Scientist: Which surface does this nanobody cover on the small ribosomal subunit protein bS6 from Chlamydiota? Here are the sequences.

Target: MKKKTGQLYEGAYVFSVTLSEDARRKALEKVTSGITNYGGEVLKIHDQGRKKLAYTIRGAREGYYYFIYFTVAPEAIAELWREYHLNEDLLRFMTLKASAVKEVLEFATLPE

Starting nanobody: EVQLVESGGGLVQAGGSLRLSCVASGITVRYGNLAWYRQPPGNERDWVATIQGLMTAPADSVKGRFTVSRDNAKNTLYLQMNSLEPEDTATYYCWDFDNRIWGQGTLVTVSS

The predicted pose of the binder on its target:
């Protein structure tokens, strides 16, 4: 209860397929550092690799997919989204409230 | 092609209210990652509020006074502005993160 426990979220982050492996690692670190800088805690990172997933409602997107379970005060979401708007490596993101950390993710992979 | 068209700006006295509209084409507002920004005269664009799915996040400067919402049937994003202050004077823009598209803007002038 205290410290006004942060709300649990699942974040989906899609990075450009044009990023080198090193650039991708740095882009991910920028996202995770953003969460901790606003007092949050990263609980689990699922690295899904380069994929086309039917993740977004508007259809599949190709990119490097990461799903991150994290906690942060709900007030911090505004600041995180503001930072994501300025992030040139981030093709897409989605933030959802979550009830539990999933240890294994299963998403439909669209062959190409 | 993605297009965003803002409307609803005008002259209003301090303490008054306005509702801005952003009509979208080429994307579905229901599932969009969309935001309002504003550019005060002689200044940089500032983030105002974001909506994604069921979550919204206003900037601290407008929290409690501005509300972002959408009408999925009309494919339109709204910004309801209440308790307007002269500092809210700006050109207001709609922004689509996924496609990096801005609208043309609508001018709001708040007189004292």
């Amino acid at each position: 209860m205290k410290k006004k426990t942060g709300q649990l979220y699942e974040g989906a982050y899609v990075f450009s397929v044009t990023l080198s492996e090193d650039a991708r690692r740095k882009a991910l670190e920028k996202v995770t550092s953003g969460i901790t800088n606003y007092g949050g805690e990263v609980l689990k990172i699922h690295d899904q690799g380069r994929k086309k997933l039917a993740y977004t409602i508007r259809g599949a997107r190709e990119g490097y997919y990461y799903f991150i379970y994290f906690t942060v005060a709900p007030e911090a979401i505004a600041e995180l989204w503001r930072e994501y708007h300025l992030n040139e490596d981030l093709l897409r993101f989605m933030t959802l409230k979550a009830s539990a950390v999933k240890e294994v993710l299963e998403f439909a992979t669209l062959p190409e | 092609e993605v297009q965003l068209v803002e409307s609803g700006g005008g002259l209003v006295q301090a303490g008054g209210s306005l509702r801005l509209s952003c009509v979208a084409s080429g994307i579905t507002v229901r599932y969009g990652n969309l935001a309002w920004y504003r550019q005060p005269p002689g200044n940089e664009r500032d983030w105002v509020a974001t909506i994604q799915g069921l979550m919204t996040a206003p900037a601290d400067s407008v929290k409690g006074r501005f509300t972002v919402s959408r009408d999925n049937a009309k494919n339109t994003l709204y910004l309801q502005m209440n308790s307007l202050e002269p500092e809210d004077t700006a050109t207001y823009y709609c922004w689509d993160f996924d496609n990096r598209i801005w609208g043309q803007g609508t001018l709001v002038t708040v007189s004292s």

Colleague: It covers a helix, a neighbouring strand and the loop between them. Numbering each chain sequentially, the target's helix presents Ala78, Trp81 and His85, the loop Asn87 and Leu90, and the strand Arg92 through Thr95. The binder's CDR2 and framework lie along the helix, CDR3 reaches the loop, and all three CDRs touch the strand. These structures are models, so every effect on binding is a prediction rather than a measurement.

Scientist: Each round alters the parent sequence, the best design so far. What does D98E do?

Colleague: It ranks better and becomes the parent sequence. In CDR3, Asp98 already forms a salt bridge with the target's Arg92. Glu98 keeps that and also lies against the target's Arg58, which gains a salt bridge from the binder's Asp96. The extra methylene probably helps the acid fit between the arginines.

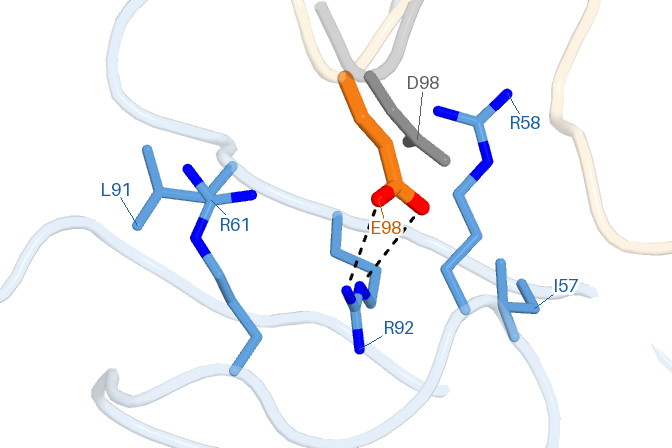
D98E near target Arg58 and Arg92, with the old side chain gray, the new one orange and target residues blue. In every panel, a dashed line is a polar contact in that particular model; a bond that most other predictions lack is treated as absent in the text.

Scientist: What about A57F, in CDR2?

Colleague: That is a large predicted loss. The binder's Ala57 nestles against Ala78 and Trp81 on the target helix, and with phenylalanine the complex has no reliable arrangement. The space seems too tight for a ring.

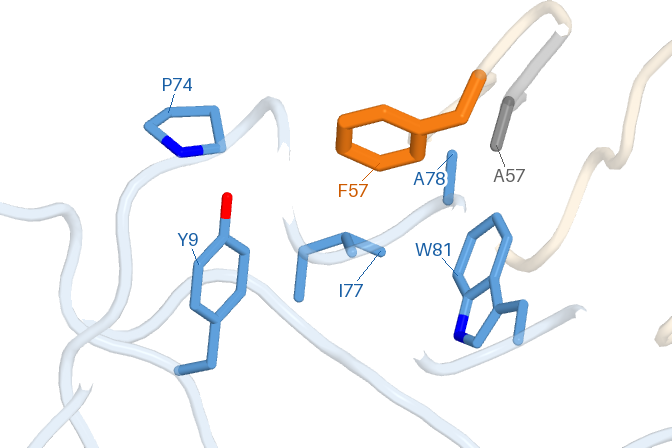
A57F with target Ile77, Ala78 and Trp81.

Scientist: And Q52D+E98D together?

Colleague: The modelled interface deteriorates sharply. Gln52, in CDR2, rests on the target's Trp81, Phe93 and Met94 and hydrogen bonds to the backbone of Phe93 and Thr95. The variant cannot be placed with confidence. Aspartate is shorter and lacks glutamine's hydrogen bond donor, but this round also undoes Glu98, so the two effects are mixed.

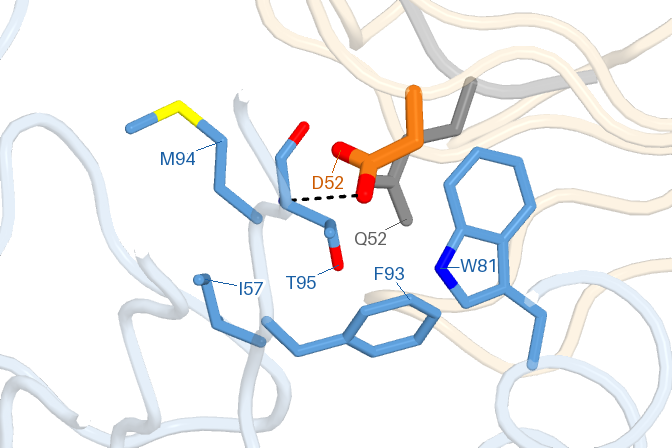
Q52D with target Trp81, Phe93, Met94 and Thr95.

Scientist: How does Q52K fare alone?

Colleague: It ranks far worse, with no dependable binding position. This isolates the binder's position 52. Lysine has length, but it replaces a neutral amide that can both donate and accept hydrogen bonds with a charged tip, which probably suits the target's backbone poorly.

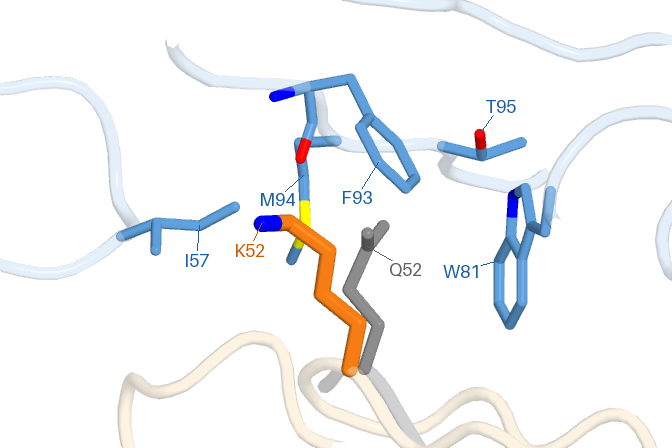
Q52K laid onto the earlier design's pose, with target Trp81, Phe93 and Thr95.

Scientist: What comes of L54G+P58Y in CDR2?

Colleague: A predicted gain, and both swaps carry forward. The binder's position 54 has no lasting target contact before or after, and position 58 only grazes the target's Ala78 either way. Elsewhere, the binder's Asn33 gains a hydrogen bond to the backbone of target Phe93. The loop may settle differently, but the direct contacts don't explain the result, and neither swap can take the credit alone.

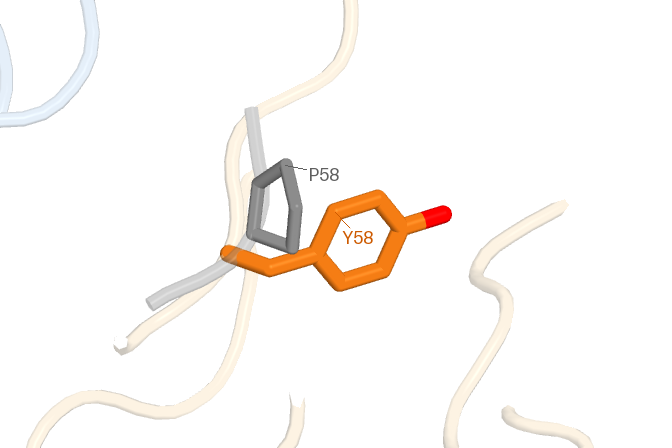
P58Y, with no target residue close enough to be drawn.

Scientist: Next comes G32Q+E98D.

Colleague: The modelled interaction gets weaker, so the parent sequence stays. In CDR1, Gly32 just brushes the target's Arg58, while Gln32 hydrogen bonds to the target's Tyr55. Asp98 also bonds to Tyr55, touches the target's Ile57 and keeps the Arg92 salt bridge, but Glu98's salt bridge to Arg58 gives way to a backbone hydrogen bond. The binder's Arg100 also ends up against Arg58. Those unfavourable charge changes may outweigh the new bonds, though the swaps can't be separated.

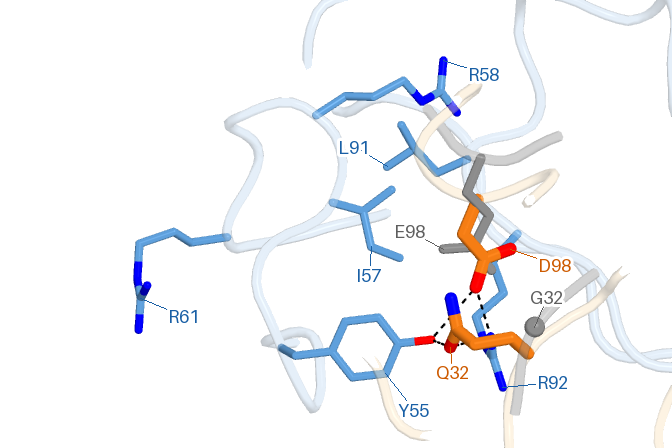
G32Q+E98D with target Tyr55, Ile57, Arg58 and Arg92.

Scientist: Does T28D change anything?

Colleague: It ranks about the same and is not kept. Neither threonine nor aspartate holds a contact with the target from this CDR1 position, so the added charge apparently has nothing to act on.

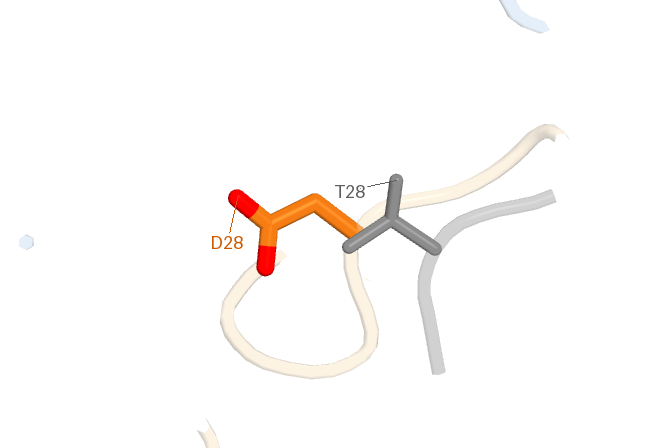
T28D, with no target residue near enough to show.

Scientist: And Y31F, also in CDR1?

Colleague: The modelled interface is essentially unchanged, and the parent sequence retains Tyr31. Both rings lean on the target's Ile57 and Arg58, which suggests the hydroxyl adds little.

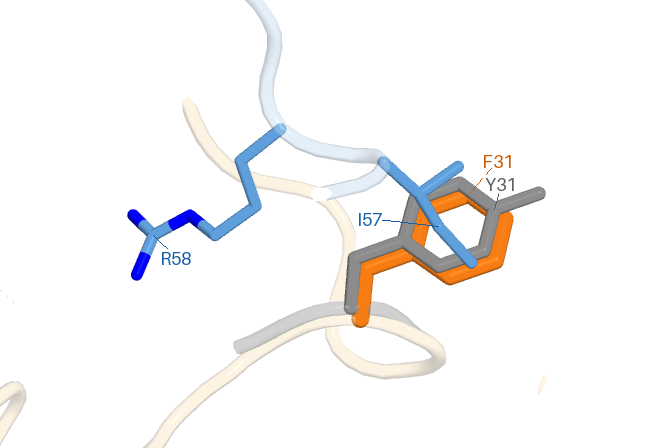
Y31F beside target Ile57 and Arg58.

Scientist: Where does Q52F+E98D land?

Colleague: It ranks much worse, and no convincing complex emerges. Phenylalanine cannot make the side-chain hydrogen bond that Gln52 offers the backbone of target Thr95, and its bulk may crowd the target's Trp81. The binder also gives up Glu98, which bridges the target's Arg58 and Arg92 in the parent sequence, so both swaps may contribute.

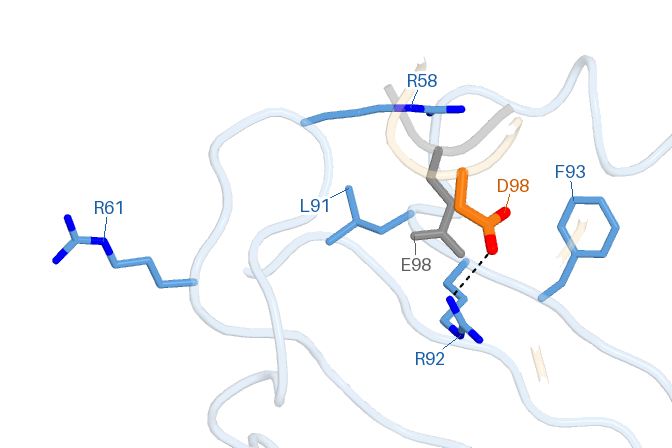
E98D with target Arg58, Leu91, Arg92 and Phe93.

Scientist: What happens with N33T in CDR1?

Colleague: The modelled interaction gets stronger, and Thr33 joins the parent sequence. It still sits against the target's Phe93, although Asn33's hydrogen bond to that backbone is gone. Meanwhile, the target's His85 gains contact with the binder's Trp47 and a hydrogen bond from its Thr50. The compact, branched side chain may let the binder seat more closely on the helix.

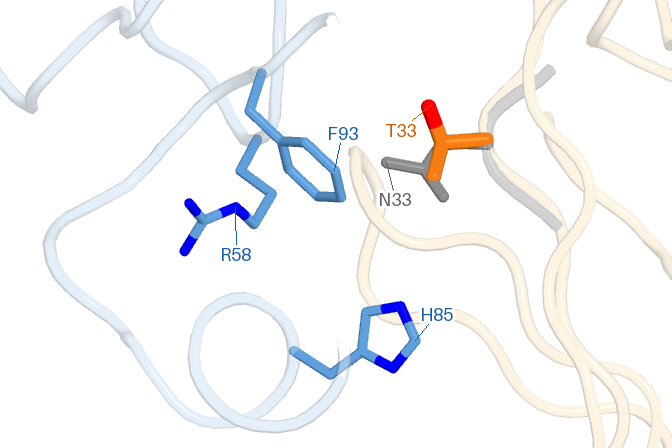
N33T with target Arg58, His85 and Phe93.

Scientist: How about R100E, in CDR3?

Colleague: The predicted loss is large, and the binder's placement becomes uncertain. Arg100 hydrogen bonds to the target's backbone at Asn87 and Leu90. Arginine is well suited to donating to backbone carbonyls, whereas glutamate cannot donate and may be repelled by those oxygens.

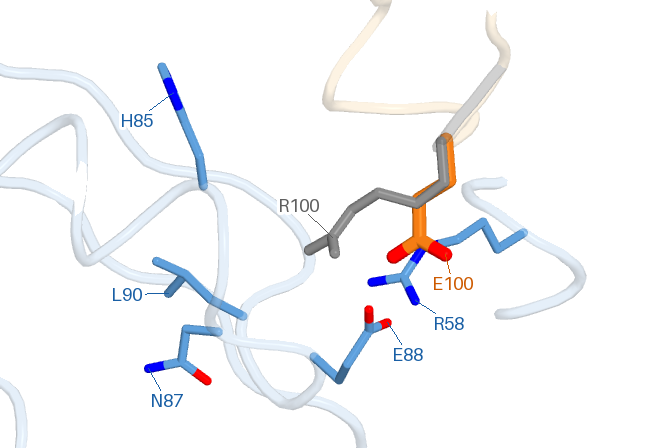
R100E laid onto the earlier design's pose, with target Asn87, Glu88 and Leu90.

Scientist: What does E98Y give?

Colleague: A much weaker modelled interaction. The binder's Tyr98 lies against the target's Ile57 and Arg92 and hydrogen bonds to Arg92, but Glu98's salt bridge is gone. The binder's Trp47 also loses touch with the target's His85. A neutral hydrogen bond seems a poor substitute for the charge pair.

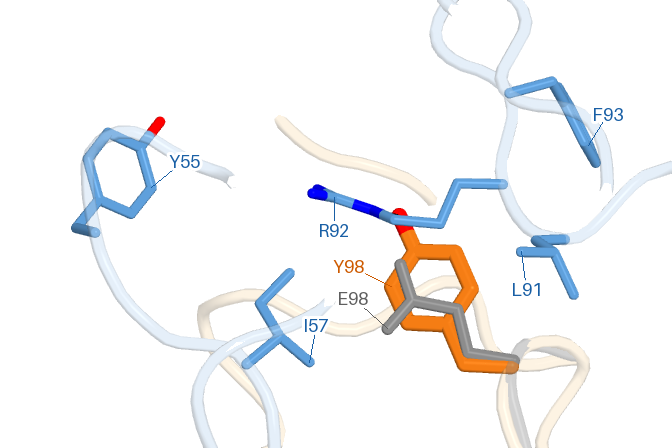
E98Y with target Tyr55, Ile57 and Arg92.

Scientist: And R100Y?

Colleague: The modelled interface deteriorates badly, leaving no trustworthy fit. Tyrosine can donate a hydrogen bond, but one hydroxyl on a rigid ring probably cannot reach the target's backbone at both Asn87 and Leu90 as the binder's flexible Arg100 does.

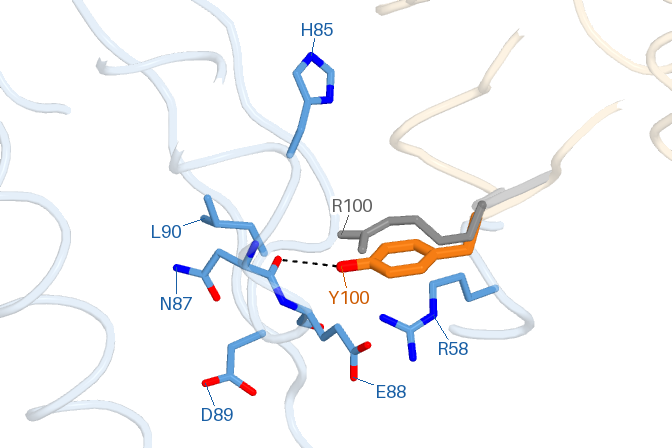
R100Y with target His85, Asn87 and Leu90.

Scientist: What is the outcome for F97L, in CDR3?

Colleague: It ranks far below the parent sequence. The binder's Phe97 fits among the target's His85, Leu90, Leu91, Arg92 and Phe93, where helix and strand meet. With leucine, no well-supported complex forms. Being hydrophobic is apparently not enough, and the broad, flat ring seems to matter.

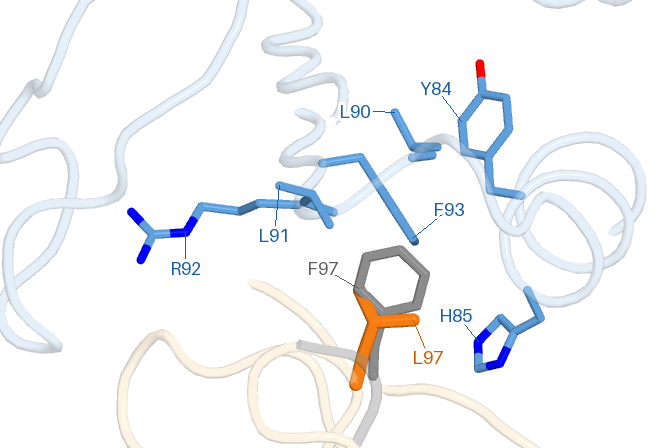
F97L with target His85, Leu90, Leu91, Arg92 and Phe93.

Scientist: And F97D at the same position?

Colleague: That also brings a heavy predicted loss, with the binding position unresolved. The target's Arg92 is close enough that an acid might seem plausible, but aspartate removes the binder's ring and would put a charge among largely nonpolar neighbours. As with leucine, the likely problem is lost packing.

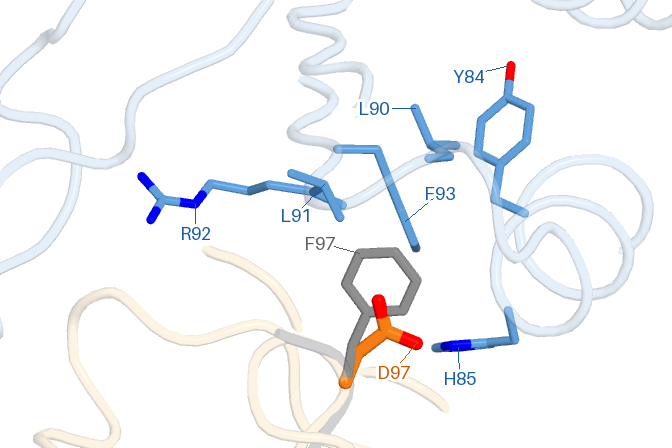
F97D with target His85, Leu90, Arg92 and Phe93.

Scientist: How does A57Y do?

Colleague: The modelled interaction gets far weaker, and no clear docking arrangement remains. Like phenylalanine, tyrosine probably overfills the space where the binder's Ala57 meets the target's Ala78 and Trp81.

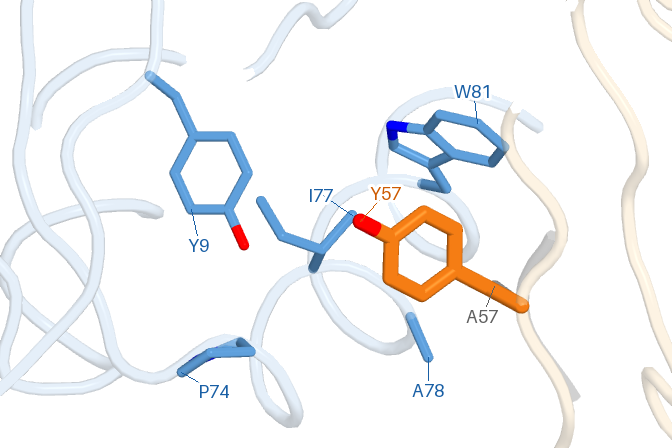
A57Y with target Ile77, Ala78 and Trp81.

Scientist: What about Y58K+N99T?

Colleague: There is no appreciable predicted gain or loss, so neither swap is kept. The binder's Lys58 skims the target's Ala78 just as Tyr58 does. In CDR3, Asn99 has a marginal contact with the target's Arg58 that Thr99 doesn't maintain. Both positions appear peripheral.

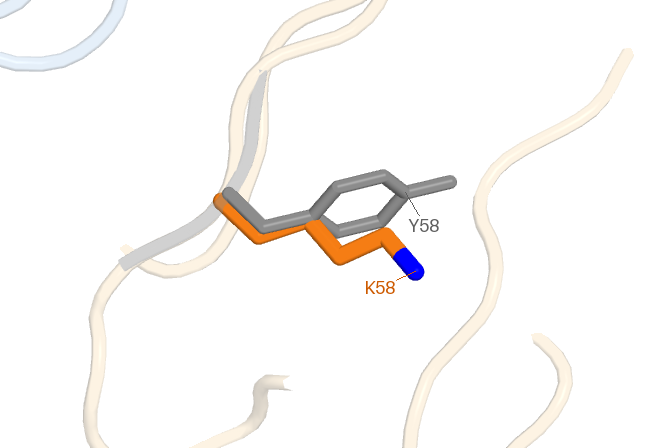
Y58K, with no target residue within drawing range.

Scientist: And E98R?

Colleague: It ranks far worse and yields no credible binding geometry. The binder's Glu98 pairs with the target's Arg92, so arginine would replace that attraction with two positive charges facing each other, the likely cause.

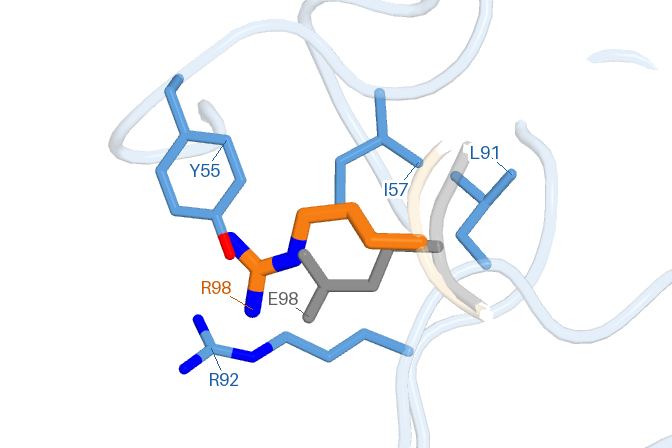
E98R laid onto the earlier design's pose, with target Tyr55, Ile57 and Arg92.

Scientist: Which design is the best overall?

Colleague: The one carrying N33T+L54G+P58Y+D98E. It ranks far better than the start, though its predicted interface is only moderately confident.

Final nanobody: EVQLVESGGGLVQAGGSLRLSCVASGITVRYGTLAWYRQPPGNERDWVATIQGGMTAYADSVKGRFTVSRDNAKNTLYLQMNSLEPEDTATYYCWDFENRIWGQGTLVTVSS

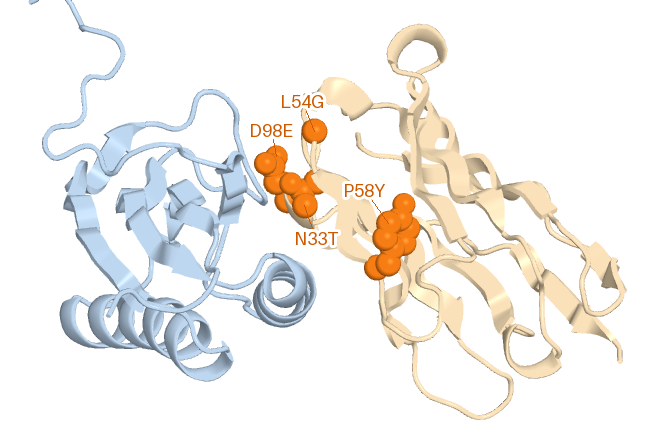
The whole final complex, with the target pale blue, the binder pale orange and side chains that differ from the start as orange spheres.

Scientist: So what does this target want from a binder?

Colleague: In CDR3, the predictions favour an aromatic ring at position 97 where the target's helix meets its strand, an acid at 98 facing the target's Arg92, preferably glutamate, and arginine at 100 to bond with the loop backbone. In CDR2, they favour Gln52, whose amide can pair with the strand's backbone, and a small residue like Ala57 against the helix. In CDR1, threonine is preferred to asparagine at 33, beside the target's Phe93.

The binder's Tyr37, Trp47 and Thr50 surround the target's His85, and its Met55 lies on the target's Tyr9, Ile77, Trp81 and Thr95, but no round tests those positions. Gly54 and Tyr58 are favoured only as a pair, while the binder's positions 28, 31, 58 and 99 tolerate the swaps tried in rounds with no predicted change.

The predictions argue against rings at the binder's position 57, charge or bulk at 52, giving up the ring at 97, removing or reversing the charge at 98, and replacing the arginine at 100.